The target is an ACT domain-containing protein from Candidatus Altarchaeales.

Target sequence: MEITTLISVITENRTGVLAEIADAMGSANINIEAIEGEGLGEVGIIRVITNDPKRAAEILRKRNLMVVESEVFEITLLNKPGQLKKVSDILSQKRLNIEFIYQRASEDRGSSKVIIKVNDNYKSKARDVLEDAKF

Starting binder sequence: SVEEKIDELLKKKPAEELAKAFIVASDELFELAKEKGNEKIVTLFRLGPDAVKEDPERALRKILKAVGSVDKDGVIFDYALEALDEKAEELKKQ

Backbone model:
Amino acid sequence: MEITTLISVITENRTGVLAEIADAMGSANINIEAIEGEGLGEVGIIRVITNDPKRAAEILRKRNLMVVESEVFEITLLNKPGQLKKVSDILSQKRLNIEFIYQRASEDRGSSKVIIKVNDNYKSKARDVLEDAKF
Amino acid sequence: SVEEKIDELLKKKPAEELAKAFIVASDELFELAKEKGNEKIVTLFRLGPDAVKEDPERALRKILKAVGSVDKDGVIFDYALEALDEKAEELKKQ
Repeated sequence: MEITTLISVITENRTGVLAEIADAMGSANINIEAIEGEGLGEVGIIRVITNDPKRAAEILRKRNLMVVESEVFEITLLNKPGQLKKVSDILSQKRLNIEFIYQRASEDRGSSKVIIKVNDNYKSKARDVLEDAKF
Repeated sequence: SVEEKIDELLKKKPAEELAKAFIVASDELFELAKEKGNEKIVTLFRLGPDAVKEDPERALRKILKAVGSVDKDGVIFDYALEALDEKAEELKKQ
């Protein structure tokens, strides 16, 4: 299990903001591994996973975007049926709500990477639960 | 009128004091939004504490404006403005 950073951009809910973020990352040679947009009335939240989150946050702030950085857990799972359900069940049994989950295949094809965010108030508990789990 | 209410609060108290109040009140505001079943407001209150640390006035305006825009009957929005005002006053006495 590893810790990485989720970049959350709080912005106007308008067209073109996603393209602005993609342009900023591309111009800096930062790879976007995942990106999600959510509309919340007049505000939008765009969540980004990158290979260089510290630089990404700095660049986005220099473009006057409001950025929140959050710690998230990165877990490697075997590509077997039921592995993601096992993670979900373990967290649910401990009453740990998942705020964000993202899964991608890893390069070795026998596994996948799962990125999980929980509420900041429960990070220590989630860390212990995920470290004790046998994946 | 949402914008006018936000302007009135920010004229009454400094954004930095209101940001501290928001951080302290965030669990209360979060639970109200959950009870009302408004998941968009839940998300906004979840992000609020970290956002107001970066740029207090800009974050307060964006978040409260968004809450007001998705809170059709205004109950959560009005409660939030009152809670921030009251909590900021309480923190001054400390």

All structures and substitution effects described here are computed predictions, not measurements.

## Candidate 1: K62L

What happens when leucine replaces the lysine at position 62, in the binder's fourth helix?

Prediction: K62L is expected to give a stronger binder. The lysine rests against target M66, whereas the leucine meets target I10, E12 and V43. Nearby, binder K65 gains a salt bridge with target E12, although binder E3 comes close to the similarly charged target E42. A hydrophobic side chain probably suits the nonpolar strand surface at target I10 and V43 better than a charged one. This candidate becomes the working design.

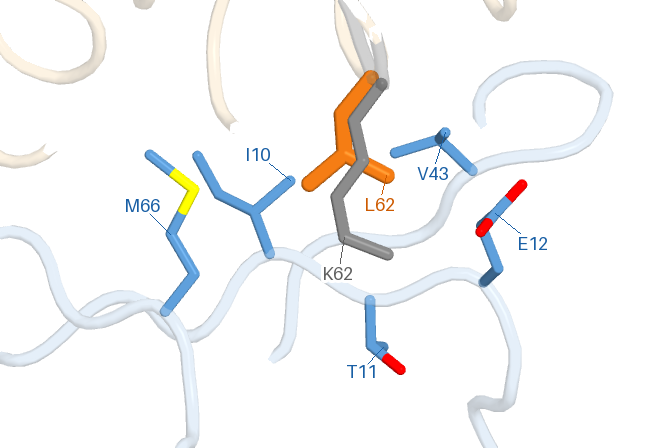
K62L, with the old side chain in gray, the new one in orange, and target I10, T11, E12, V43 and M66 in blue. In every panel, a dashed line is a polar contact in that particular model; the description keeps to bonds found in a majority of the models.

## Candidate 2: R46Q

Does it matter if R46, in the binder's third helix, becomes a neutral glutamine?

Prediction: R46Q leaves expected binding about the same. The arginine's salt bridge with target E99 disappears, while the glutamine and binder F30 both make contact with target N119. The new contacts may offset the loss, or the bridge may contribute little. The working design keeps R46.

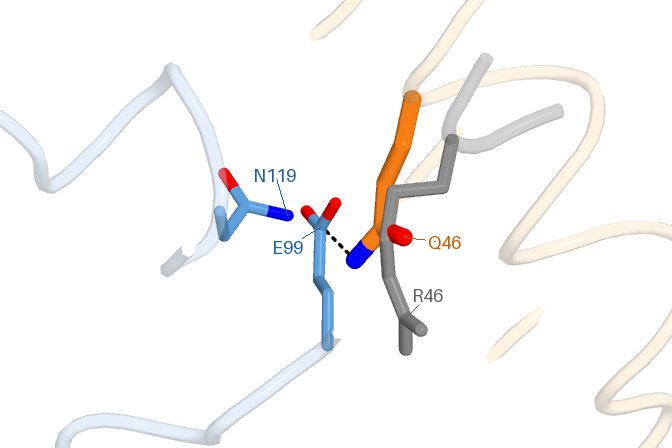
R46Q beside target E99 and N119.

## Candidate 3: A66G

What follows from removing the methyl group of A66 in the binder's fourth helix?

Prediction: A stronger binder is expected from A66G. The alanine sits against target V43, while the glycine only grazes target L40 and V43. Its neighbors adjust: binder K65 now reaches target V43, and binder L62 exchanges that residue for target T11. Glycine usually destabilizes a helix, but here the missing methyl may let the helix settle more comfortably against the target. A66G joins K62L in the working design.

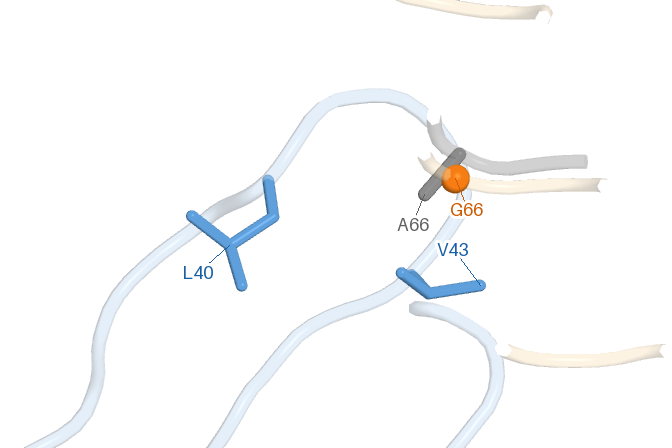
A66G with target L40 and V43.

## Candidate 4: A59Y

How does the binder fare with a large aromatic tyrosine in place of its fourth-helix A59?

Prediction: A59Y is expected to be a weaker binder. The alanine only brushes target M66. The tyrosine lies against target I10 and M66 and forms a hydrogen bond to the backbone of target V67. Around it, binder E54 and D55 lose target M66, and binder L62 replaces K65 against target V43. The ring's bulk may disturb the surrounding fit more than its own contacts repay. A59 stays.

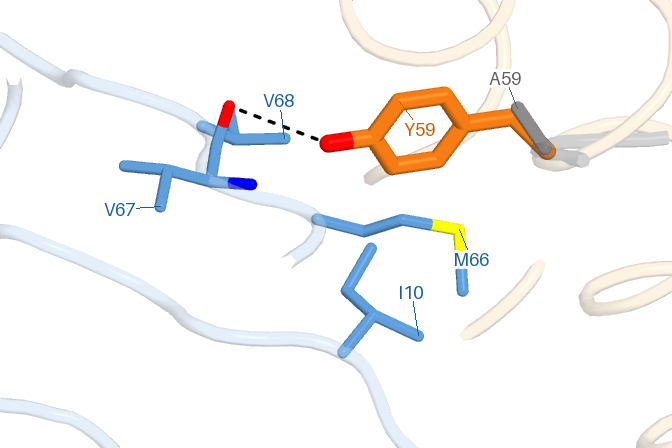
A59Y among target I10, M66, V67 and V68.

## Candidate 5: V70S

What does a small polar serine do in place of V70 in the binder's fourth helix?

Prediction: With V70S, modelled binding is essentially unchanged. The valine makes only glancing contact with target L40 and G41, and the serine forms a hydrogen bond to the G41 backbone. Such a bond may gain little over the bonds both partners could make with water. The substitution is not carried forward.

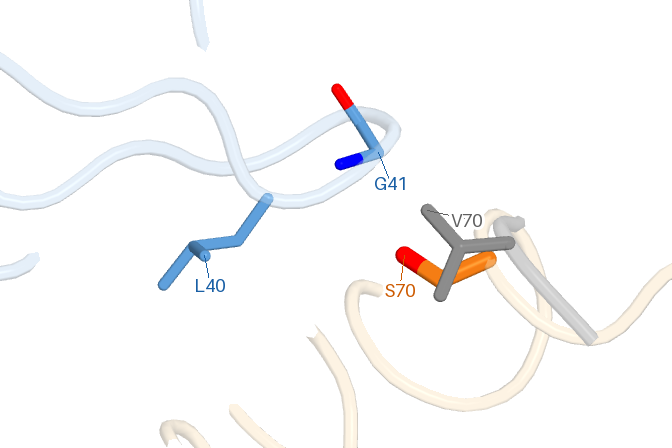
V70S near target L40 and G41.

## Candidate 6: L62F

How does phenylalanine compare with the leucine now at binder position 62?

Prediction: L62F is expected to bind about as well as the working design. The ring keeps the leucine's contacts with target I10, T11, E12 and M66 and adds target V43, while binder E54 and D55 lose touch with M66. This patch appears to accept either hydrophobic side chain, with no net reward for extra size. L62 remains.

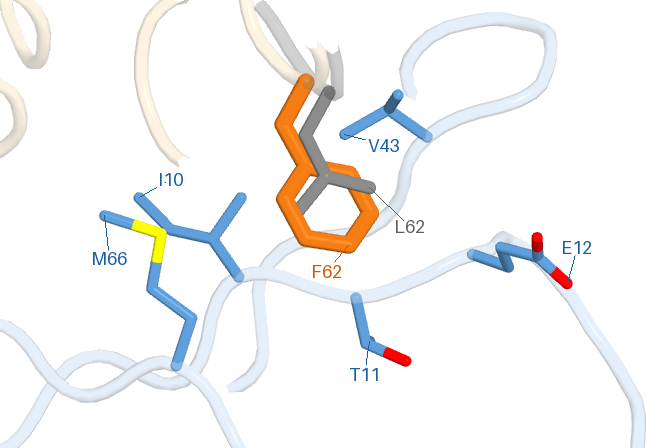
L62F with target I10, T11, E12, V43 and M66.

## Candidate 7: S69L

What if S69, in the binder's fourth helix, becomes a leucine?

Prediction: S69L makes for a weaker predicted binder. The serine nestles against E42 in a target loop and hydrogen-bonds to its backbone. Leucine has no hydroxyl for that bond and touches target G41 instead. Among other shifts, binder T43 loses target L40 and binder V70 gains it, while binder K40 bonds to the backbone of target G39. The loop seems to prefer a small polar partner here, so S69 is retained.

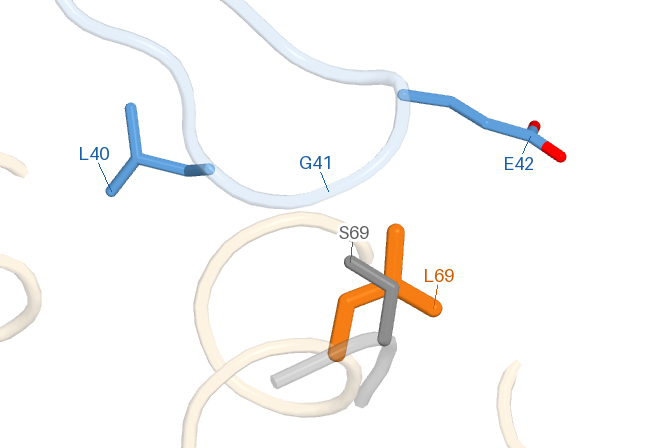
S69L alongside target L40, G41 and E42.

## Candidate 8: A59M

What is the effect of a long, flexible methionine at binder position 59?

Prediction: Binding is expected to weaken with A59M. The methionine reaches target I10 and M66, where the alanine only skims M66, and binder E54 loses its contact with that same residue. As with tyrosine, added contact does not help, which suggests that room is limited even for a side chain that can bend. The working design keeps alanine.

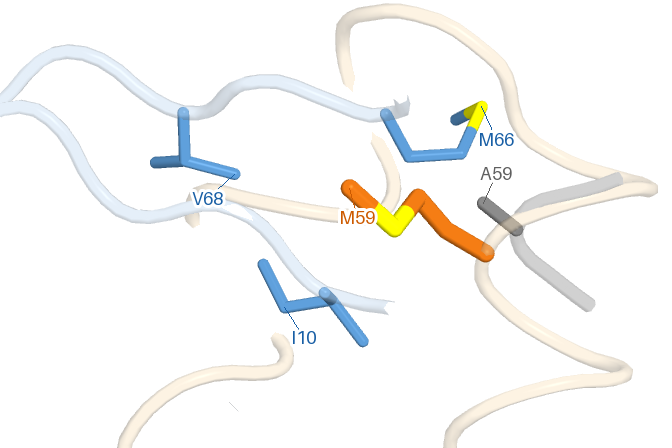
A59M with target I10, M66 and V68.

## Candidate 9: A59V

And what of valine, a more modest enlargement of binder A59?

Prediction: A59V, too, is expected to be a weaker binder. The valine makes fuller contact with target M66, but binder E54, L62 and K65 lose their respective contacts with target M66, T11 and V43. Tyrosine, methionine and valine differ in shape yet all exceed alanine in size, so small size is probably what lets this part of the helix sit well. A59 stays.

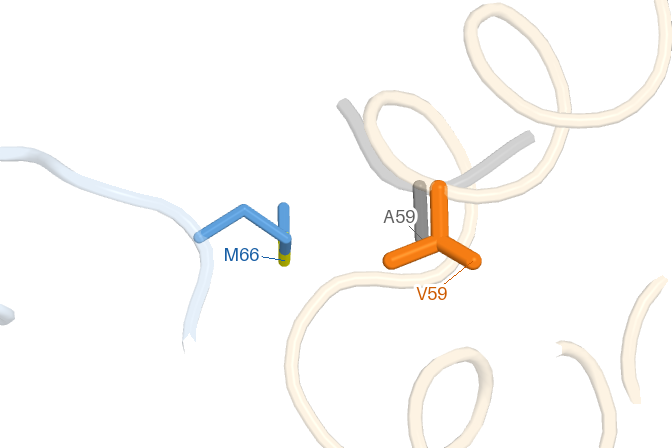
A59V next to target M66.

## Candidate 10: D50I

What happens when D50, in the binder's third helix, gives way to a nonpolar isoleucine?

Prediction: D50I makes no appreciable difference to expected binding. The aspartate touches target V68 and lies near target D120, another negative charge. Isoleucine preserves the V68 contact and removes the pairing of like charges, so that repulsion is probably mild. The working design retains D50.

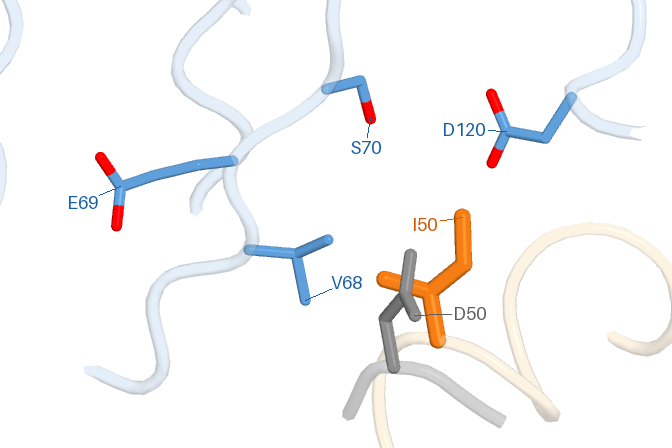
D50I amid target V68, E69, S70 and D120.

## Candidate 11: E54R

How does the interface respond to a charge reversal at E54 in the binder's third helix?

Prediction: E54R is expected to be neither a stronger nor a weaker binder. The glutamate forms a salt bridge with target R61 and touches target M66. The arginine still contacts R61, now positive against positive, and leaves M66. Binder L47 gains target V68 as binder L62 loses target T11. The salt bridge appears dispensable, perhaps because water screens these charges. E54 is kept.

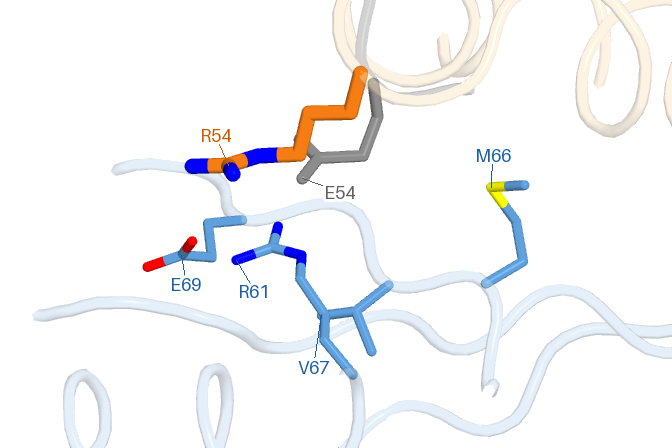
E54R with target R61, M66, V67 and E69.

## Candidate 12: D55E

Does lengthening D55, in a binder loop, by one methylene group change anything?

Prediction: Computed binding stays about level with D55E. The aspartate leans on target M66, while the glutamate, with the same charge, scarcely reaches it. That contact therefore seems to contribute little. The working design is unchanged.

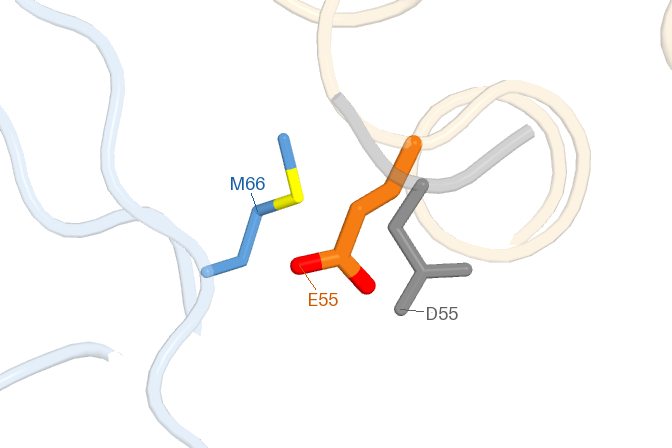
D55E beside target M66.

## Candidate 13: R46K

What if binder position 46 carries its positive charge on a lysine?

Prediction: R46K is expected to bind much like the working design. The arginine's salt bridge with target E99 gives way to a marginal contact, and nothing new appears in compensation. This supports the idea that the bridge adds little. R46 remains.

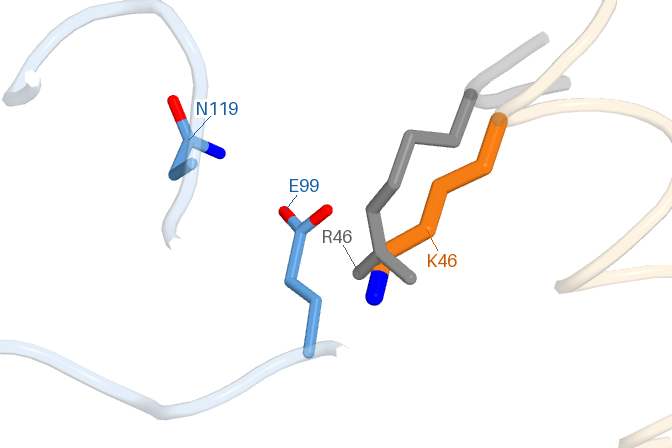
R46K near target E99 and N119.

## Candidate 14: E54D

What comes of shortening binder E54 to aspartate?

Prediction: E54D has little effect on predicted binding. The shorter acid maintains the salt bridge with target R61 but no longer lies against target M66. The position 59 variants lose that same M66 contact, so its loss alone is unlikely to explain their weaker predicted binding. The substitution is not adopted.

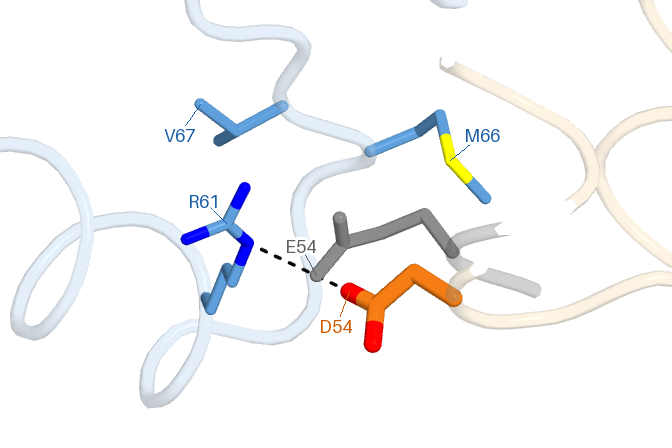
E54D with target R61, M66 and V67.

## Candidate 15: K65D

What happens when K65, in the binder's fourth helix, becomes a negatively charged aspartate?

Prediction: K65D is expected to be a far weaker binder. The lysine forms a salt bridge with target E12 and lies along target E42 and V43. With aspartate, the binder is modelled in a different pose, where position 65 touches target V68. An acid near target E12 and E42 would plausibly be repelled, though the loss of lysine's long side chain may also matter. The working design keeps K65.

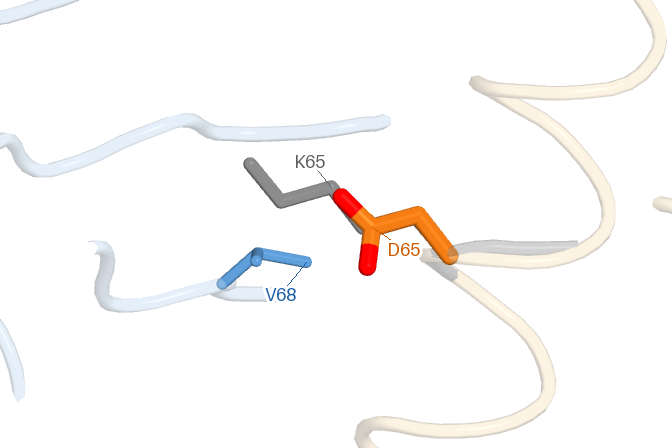
K65D with target V68, the old binder laid onto the new pose.

## Candidate 16: R46Q

How does glutamine at binder position 46 behave now that the working design includes A66G?

Prediction: R46Q again leaves expected binding about where it was. This time the glutamine stays against target E99, without the arginine's salt bridge. The agreement across both backgrounds suggests that a positive charge is unnecessary here. The substitution is set aside.

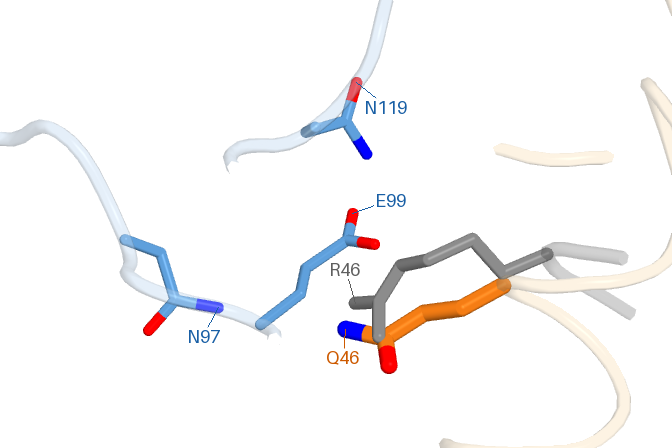
R46Q among target N97, E99 and N119.

## Candidate 17: R46E

What does a full charge reversal do at binder position 46?

Prediction: R46E is expected to be a comparable binder. The glutamate sits against target E99 despite their like charges and forms a hydrogen bond with target N119, which binder F30 also touches. These contacts may balance any repulsion, but the simplest reading of all the variants here is that the position tolerates long polar side chains of any charge. R46 stays.

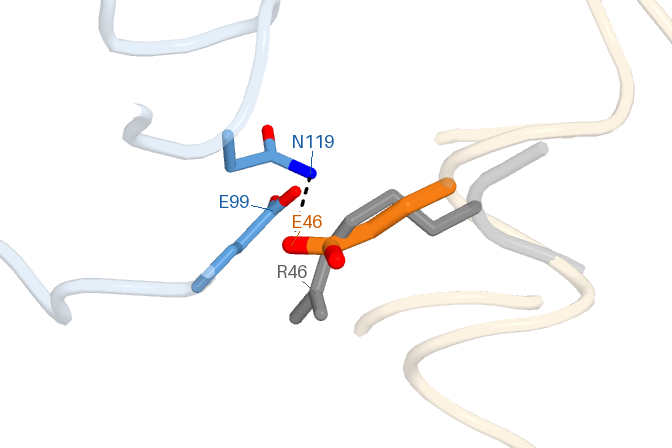
R46E alongside target E99 and N119.

## Candidate 18: R58I

What if a branched, nonpolar isoleucine replaces R58 in the binder's fourth helix?

Prediction: Modelled binding holds roughly steady with R58I. The arginine stretches along target N64, L65 and M66, hydrogen-bonding to both the side chain and backbone of N64. Isoleucine retains only the M66 contact, and binder D55 loses its own contact with that residue. The contacts do not explain why these losses cost so little. R58 is retained.

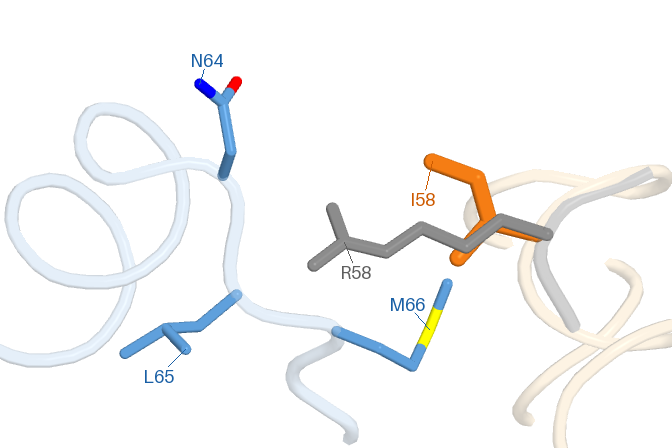
R58I with target N64, L65 and M66.

## Candidate 19: L47I

How does swapping L47, in the binder's third helix, for its isomer isoleucine play out?

Prediction: L47I is expected to be a stronger binder. The leucine contacts target I10 and I45, and the isoleucine keeps both while also reaching target V68. Moving the branch closer to the backbone changes shape while preserving hydrophobic character, which probably gives a better fit to these nonpolar strand residues. L47I enters the working design.

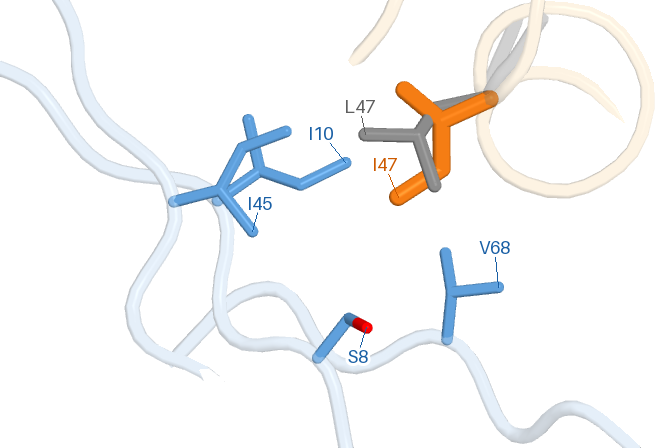
L47I amid target S8, I10, I45 and V68.

## The resulting design

The best design of the series combines K62L, A66G and L47I. It is expected to be a far stronger binder than the start, and its interface is predicted with confidence.

Final binder sequence: SVEEKIDELLKKKPAEELAKAFIVASDELFELAKEKGNEKIVTLFRIGPDAVKEDPERALRLILKGVGSVDKDGVIFDYALEALDEKAEELKKQ

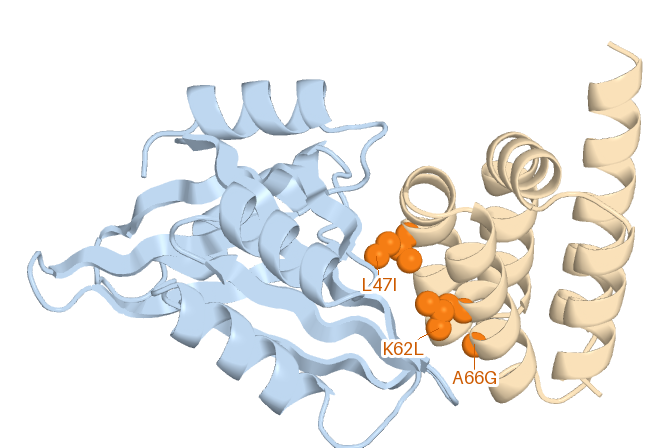
The whole final complex, with the target in pale blue, the binder in pale orange, and the side chains that differ from the start as orange spheres.

## What this target wants from a binder

The predictions favor well-fitted hydrophobic side chains against the target surface formed by I10, V43, I45, M66 and V68. On the binder, that means isoleucine over leucine at 47, and leucine or phenylalanine over lysine at 62. Beside these they favor small residues, with alanine at 59 and glycine at 66.

The polar binder positions that appear to matter most are 65 and 69. The predictions favor lysine at 65, near the acidic target residues E12 and E42, and serine at 69, where it can hydrogen-bond to the target's E42 backbone. They argue against a bulky nonpolar residue at 69, against enlarging position 59, and most strongly against an acid at 65.

Binder positions 46, 50, 54, 55, 58 and 70 tolerate the individual substitutions tried, even when salt bridges or hydrogen bonds come and go. Extra contact alone is thus a poor guide: the predictions favor a close hydrophobic fit at 47 and 62, little bulk at 59 and 66, and K65 and S69 left in place.